Mutating a minibinder against isopentenyl-diphosphate delta-isomerase

The target is isopentenyl-diphosphate delta-isomerase from Leadbetterella byssophila.

Target sequence: MIPLVDEEGTVRGFAEKMEVHRKGLLHLAFSVLIFNEEGEMLIHKRADEKYHSAGLWTNACCGHPYPEESLIQAAERRLEEEMGFKCELSPAFQFTYQTVLENGLIENEVDQVFVGTFNGLISPDPTEVSAYKWIPLDALLEQVKDEPNRFTFWFKKILSHQYGSHGQ

Starting binder sequence: MNEEVKKTIEIMSGFEQEEFEQNPLFNAMWLMHYKAKLKKIAEKTGDEKLLKAAEELREKLREFLEAKNGSVKKLLEQVRSILRKYLQ

All structures and mutation effects described here come from computation, and none has been measured in the lab.

Round 1. Phenylalanine in place of Tyr34, in the binder's third helix, leaves the score essentially level. The tyrosine only grazes target His166, while the phenylalanine, which lacks its hydroxyl, rests against target Tyr163. The binder also shifts, gaining contacts with target Val115, His161 and Tyr163 and losing others with Thr117 and Glu37. These changes seem to cancel, and the starting design remains the current lead.

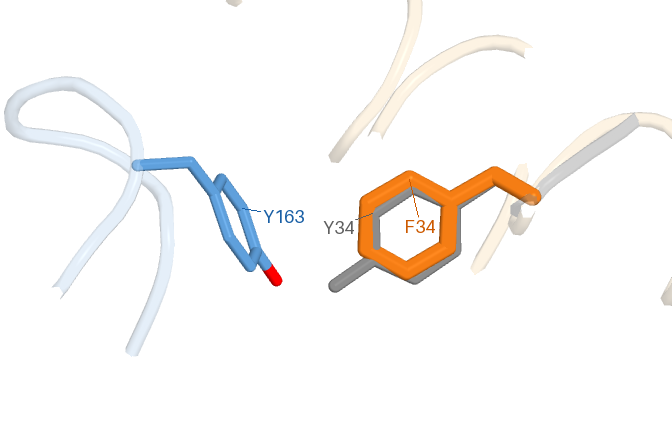
Phenylalanine (orange) in place of binder Tyr34 (gray), with target Tyr163 (blue) and the old binder laid onto the new pose. In every panel, a dashed line is a polar contact in that particular model; the text follows the consensus of the predictions, so the two can differ.

Round 2. Glutamine in place of Phe15, in a binder loop, is computed to be neutral. The ring brushes Gln168 at the very end of the target chain, and the polar glutamine brushes target His166 instead. With so little contact either way, there is probably little to gain or lose. Phe15 stays.

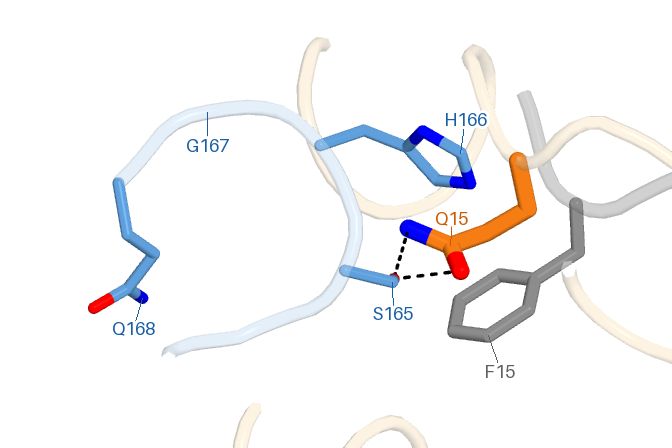
Glutamine in place of binder Phe15, with target Ser165, His166, Gly167 and Gln168.

Round 3. With methionine in place of Glu19, in the binder's second helix, the modelled interface deteriorates. The glutamate has no consistent target partner at this stage, yet replacing it with a hydrophobic side chain leaves the binder without a reliable placement. The contacts do not explain this, and the mutation is dropped.

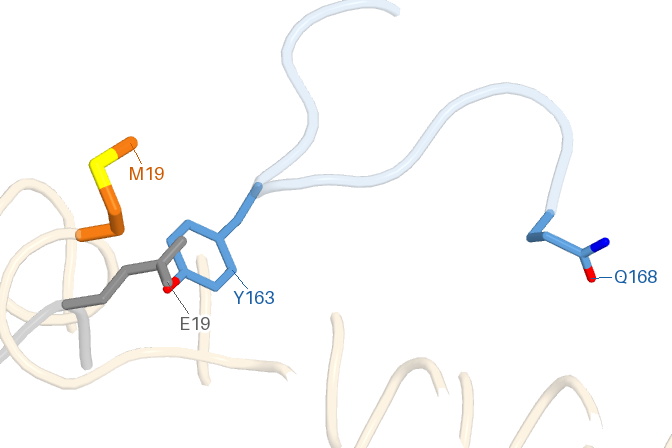
Methionine in place of binder Glu19, with target Tyr163 and Gln168.

Round 4. Lysine in place of His33, in the binder's third helix, is expected to reduce affinity. The histidine lies against target Leu137 and Asp138, whereas the lysine variant cannot be positioned with confidence. A positive charge might look attractive beside an aspartate, but this spot may prefer a compact ring to a long, flexible chain. His33 is retained.

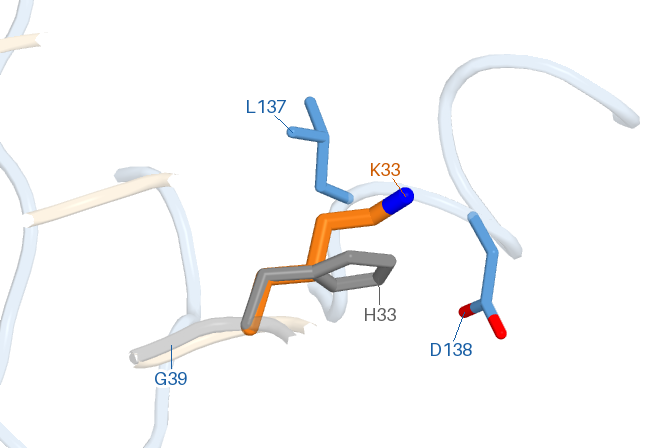
Lysine in place of binder His33, laid onto the earlier design's pose, with target Gly39, Leu137 and Asp138.

Round 5. Leucine in place of Phe26, also in the binder's third helix, is expected to enhance affinity. The phenylalanine contacts target Leu33, while the leucine settles among target Phe35, Phe93, Val115, Gln162 and Tyr163. Binder Asn23 also gains a hydrogen bond to target Gln162. A smaller, branched side chain apparently fits this largely hydrophobic patch better than a rigid ring does. This variant becomes the current lead.

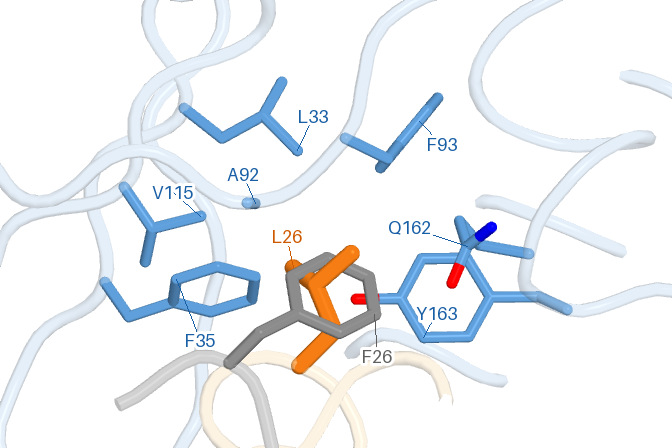
Leucine in place of binder Phe26, with target residues including Leu33, Phe35, Phe93, Val115, Gln162 and Tyr163.

Round 6. Glycine in place of Met29, a turn further along the same helix, is far inferior by the score. The methionine leans on Phe35 in a target strand, and without it no dependable binding arrangement emerges. Glycine removes the side chain and also tends to destabilize helices, so either effect could contribute. The current lead is unchanged.

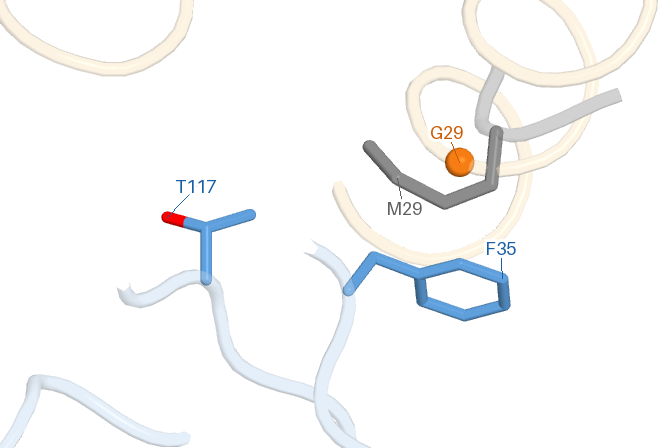
Glycine in place of binder Met29, with target Phe35 and Thr117.

Round 7. Methionine in place of Arg62, in the binder's fourth helix, makes no appreciable difference to the score. Although the arginine forms a salt bridge with target Glu37 in the starting design, it has no steady partner in the current lead, and methionine only skims that glutamate. The charge seems to matter little here, and the mutation is not kept.

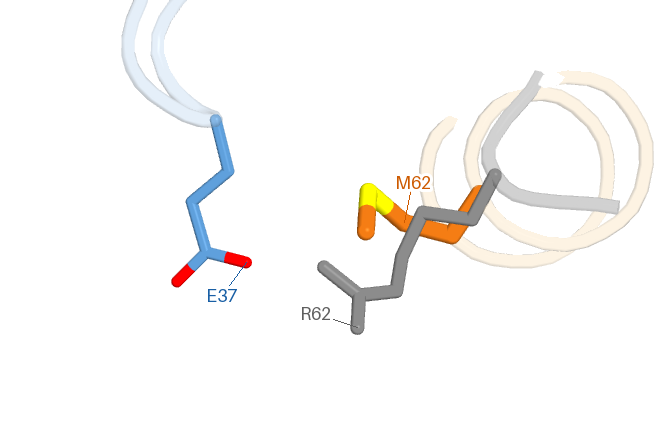
Methionine in place of binder Arg62, with target Glu37.

Round 8. With tyrosine in place of Met29, in the binder's third helix, the modelled interface improves greatly. Tyrosine keeps the contact with target Phe35, extends to Val115, and hydrogen bonds to both the backbone and side chain of Thr117. A ring tipped with a hydroxyl plausibly suits this meeting of nonpolar and polar surface. Elsewhere, binder His33 gains packing against target Leu137 and binder Lys39 a salt bridge with target Glu38, while binder Asn23 lets go of target Gln162. Tyr29 joins Leu26 in the current lead.

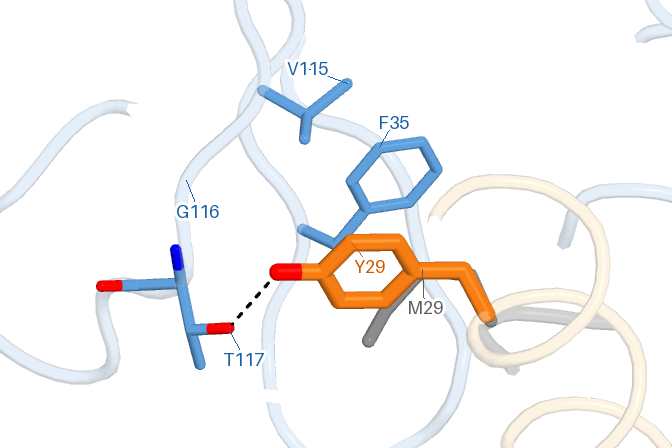
Tyrosine in place of binder Met29, with target Phe35, Val115, Gly116 and Thr117.

Round 9. Lysine in place of the binder's Leu26 is computed to be strongly unfavorable. Leucine sits against target Phe35 and Phe93, but lysine lies along target Gln162 and Tyr163, hydrogen bonding to the Gln162 backbone. The binder shifts, and its His33 loses target Leu137. New contacts from binder Asn23 and Arg58 do not compensate. The likely trouble is that a charged group is a poor partner for the two aromatic rings, and Leu26 stays.

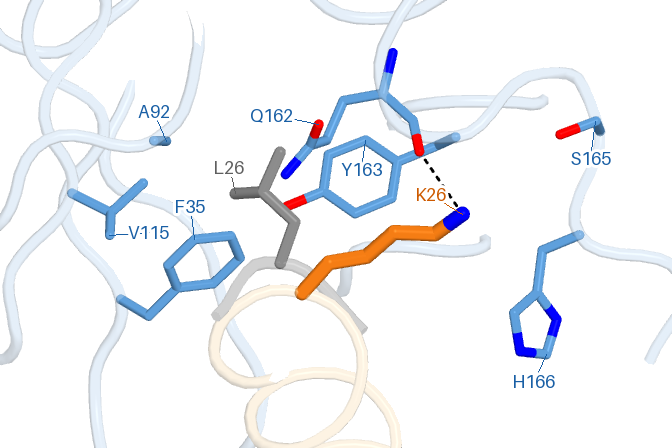
Lysine in place of binder Leu26, with target residues including Phe35, Val115, Gln162 and Tyr163.

Round 10. Leucine in place of Lys35, in the binder's third helix, is inferior by the score. The lysine donates a hydrogen bond to the backbone of target Glu37, while leucine finds no lasting contact. The salt bridge from binder Lys39 to target Glu38 also disappears. Binder Asn23, Leu26 and Lys68 pick up contacts elsewhere, but the looser hold on this acidic target loop may outweigh them. The mutation is set aside.

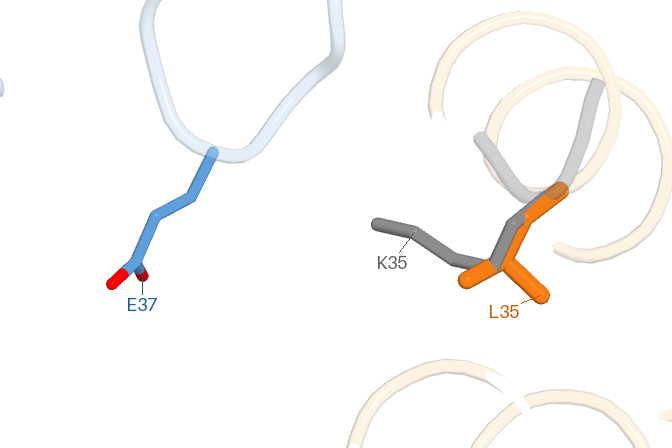
Leucine in place of binder Lys35, with target Glu37.

Round 11. Isoleucine in place of Thr8, in the binder's first helix, is expected to leave affinity about where it is. Neither side chain steadily engages the target, which probably explains why the added hydrophobicity achieves nothing. A hydrogen bond from binder Asn23 to target Gln162 reappears without evident benefit, and Thr8 remains.

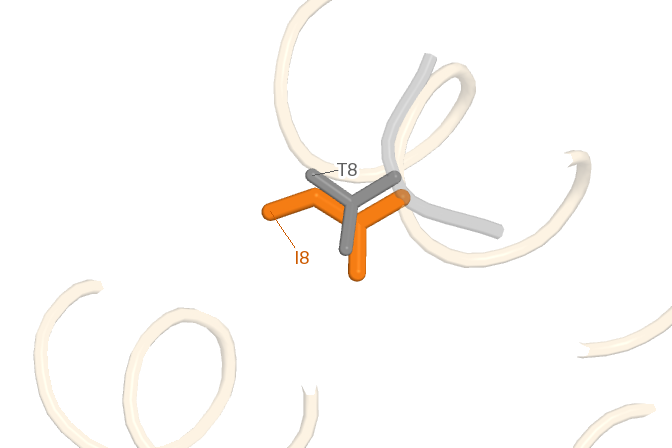
Isoleucine in place of binder Thr8, with no target residue close enough to be drawn.

Round 12. The score holds steady with aspartate in place of Glu10, also in the binder's first helix. This shortens the side chain and preserves its charge, at a position with no regular target contact before or after. Binder Asn27 gains a hydrogen bond to target His166, but the current lead stands.

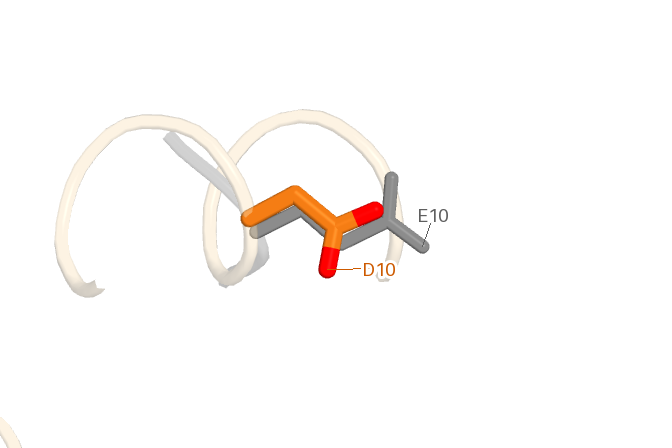
Aspartate in place of binder Glu10, with no target residue near enough to show.

Round 13. With phenylalanine in place of the binder's Tyr29, the modelled interface deteriorates sharply. The ring still meets target Phe35 and Val115, but the hydrogen bonds to Thr117 vanish. Binder Lys35 and Ala36 also lose their respective contacts with target Glu37 and Glu38. Because the two side chains differ only by a hydroxyl, this comparison points to that group as a major source of tyrosine's advantage. Tyr29 is retained.

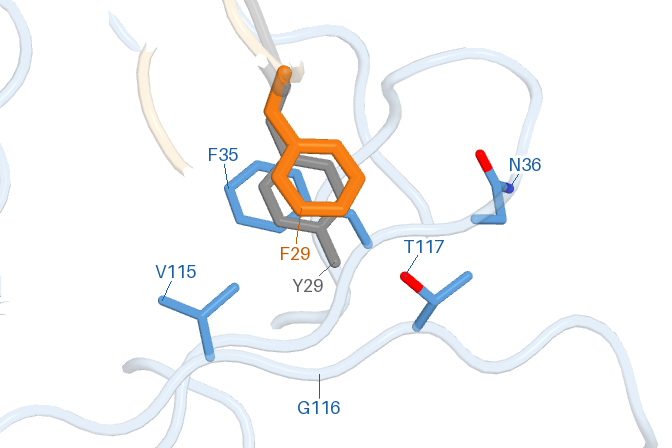
Phenylalanine in place of binder Tyr29, with target Phe35, Asn36, Val115, Gly116 and Thr117.

Round 14. Leucine in place of Asn23, in the loop before the binder's third helix, is superior by the score. Asparagine makes only glancing contact with target Ala92, Phe93, His161 and Gln162. Leucine, similar in size but nonpolar, nestles against Phe93 and His161, probably extending the hydrophobic patch around binder Leu26. A salt bridge also forms between binder Lys68 and target Glu88. Leu23 is carried into the current lead.

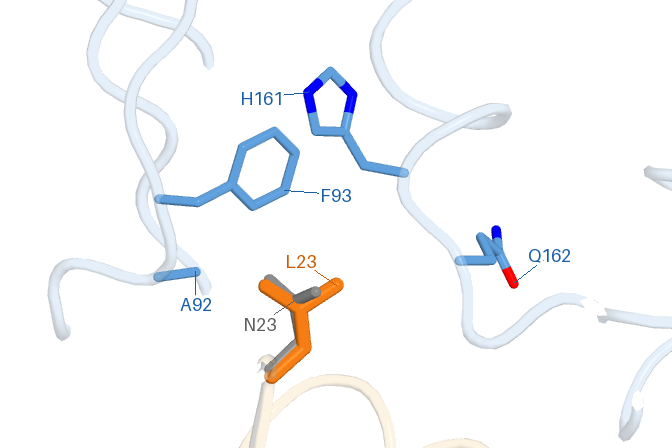
Leucine in place of binder Asn23, with target Ala92, Phe93, His161 and Gln162.

Round 15. Glutamine in place of Glu19, in the binder's second helix, is computed to be neither favorable nor unfavorable. In the current lead, the glutamate rests on target Tyr163 and hydrogen bonds to it. Its uncharged counterpart gives that up and merely grazes target His166, suggesting that both the charge and the bond are dispensable. Glu19 stays.

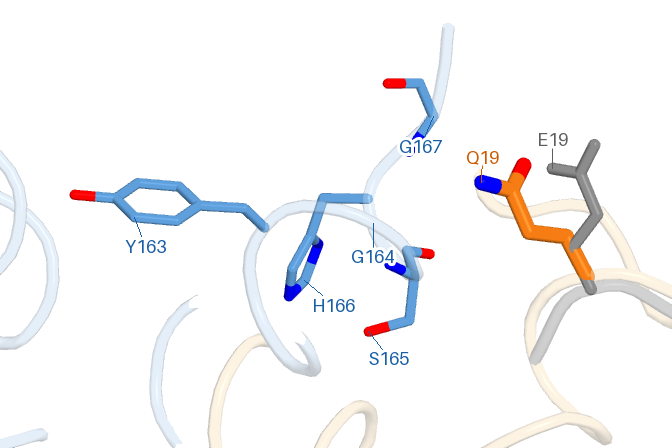
Glutamine in place of binder Glu19, with the target stretch from Tyr163 to Gly167.

Round 16. Asparagine in place of the same Glu19 brings no real change in predicted affinity. The shorter amide loses target Tyr163 and finds no stable substitute, and it is not adopted. Both amides are tolerated where methionine was not, which might reflect a preference for polar residues, although methionine was tried in an earlier design.

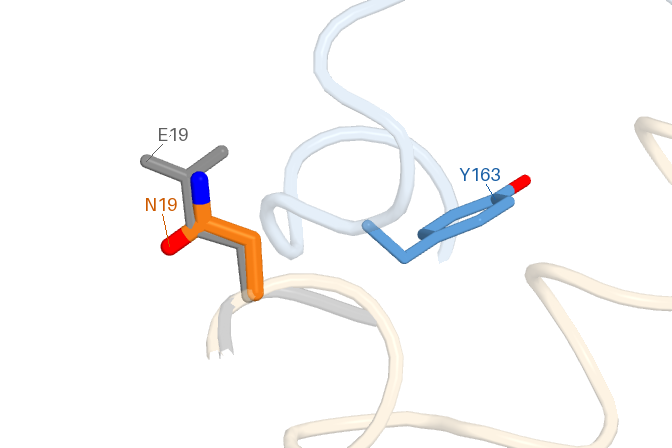
Asparagine in place of binder Glu19, with target Tyr163.

Round 17. Isoleucine in place of Met32, in the binder's third helix, is on a par with the current lead by the score. Packing moves along the target loop from Glu37 to Glu38 and Gly39. Binder Tyr29 and Lys35 lose their hydrogen bonds to the target backbone, and binder His33 loses target Gly39. The new packing may offset these losses, and Tyr29 still bonds to the side chain of target Thr117. Met32 is kept.

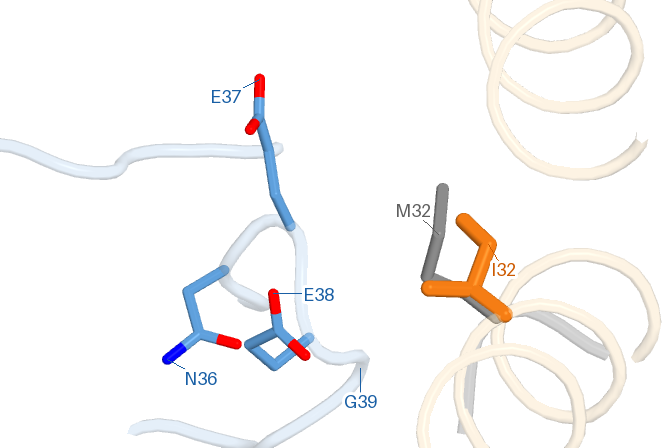
Isoleucine in place of binder Met32, with target Asn36, Glu37, Glu38 and Gly39.

Round 18. Leucine in place of Arg62, in the binder's fourth helix, is computed to be neutral. The arginine now forms a salt bridge with target Glu37, and leucine simply rests against the same residue. As with methionine in round 7, the positive charge appears to be optional. The current lead does not change.

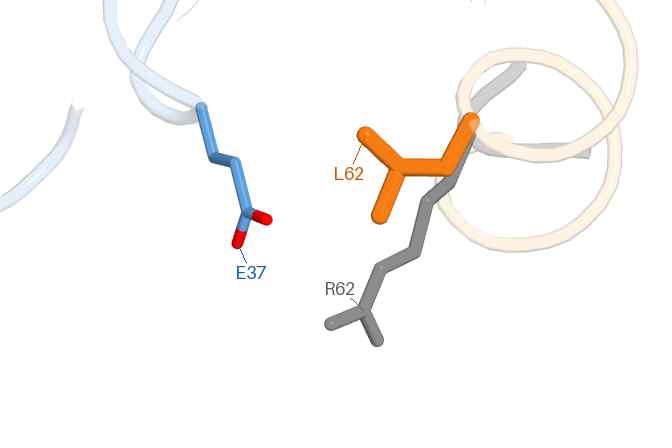
Leucine in place of binder Arg62, with target Glu37.

The best design overall comes from round 14 and carries leucine in place of Asn23, leucine in place of Phe26 and tyrosine in place of Met29. It is far superior to the starting binder by the score, and its interface is predicted with confidence.

Final binder sequence: MNEEVKKTIEIMSGFEQEEFEQLPLLNAYWLMHYKAKLKKIAEKTGDEKLLKAAEELREKLREFLEAKNGSVKKLLEQVRSILRKYLQ

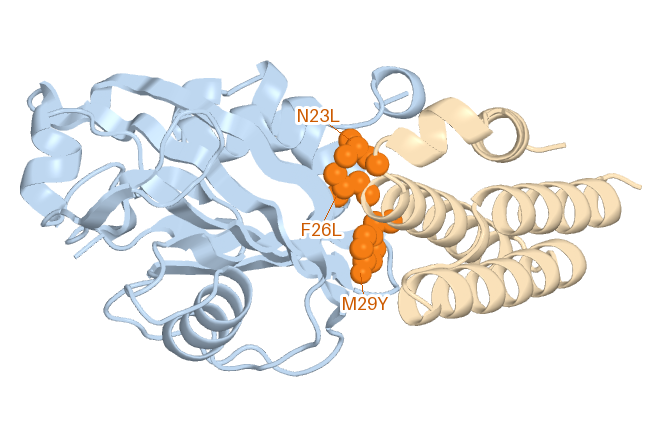
The whole final complex, with the target in pale blue, the binder in pale orange and the side chains that differ from the start as orange spheres.

For this target, the predictions favor an interface built on the binder's third helix and the loop before it, covering target Phe35, Phe93 and Val115. Binder position 29 does best with tyrosine, whose ring packs on the strands while its hydroxyl reaches target Thr117. Positions 23 and 26 favor leucine, a medium-sized nonpolar side chain that fits against the target's aromatic rings. Binder Leu25 and Trp30 add modelled packing on target Val115 and on Leu137 and Leu141, respectively, though neither is tested by mutation.

Around that center, the predictions favor keeping binder His33 against target Leu137 and Asp138, and binder Lys35 as a hydrogen bond donor to the target's acidic loop. The binder changes to avoid are lysine at 26 or 33, glycine or phenylalanine at 29, leucine at 35 and methionine at 19. Positions 8, 10, 15, 32, 34 and 62 tolerate the mutations tried, but offer no computed gain.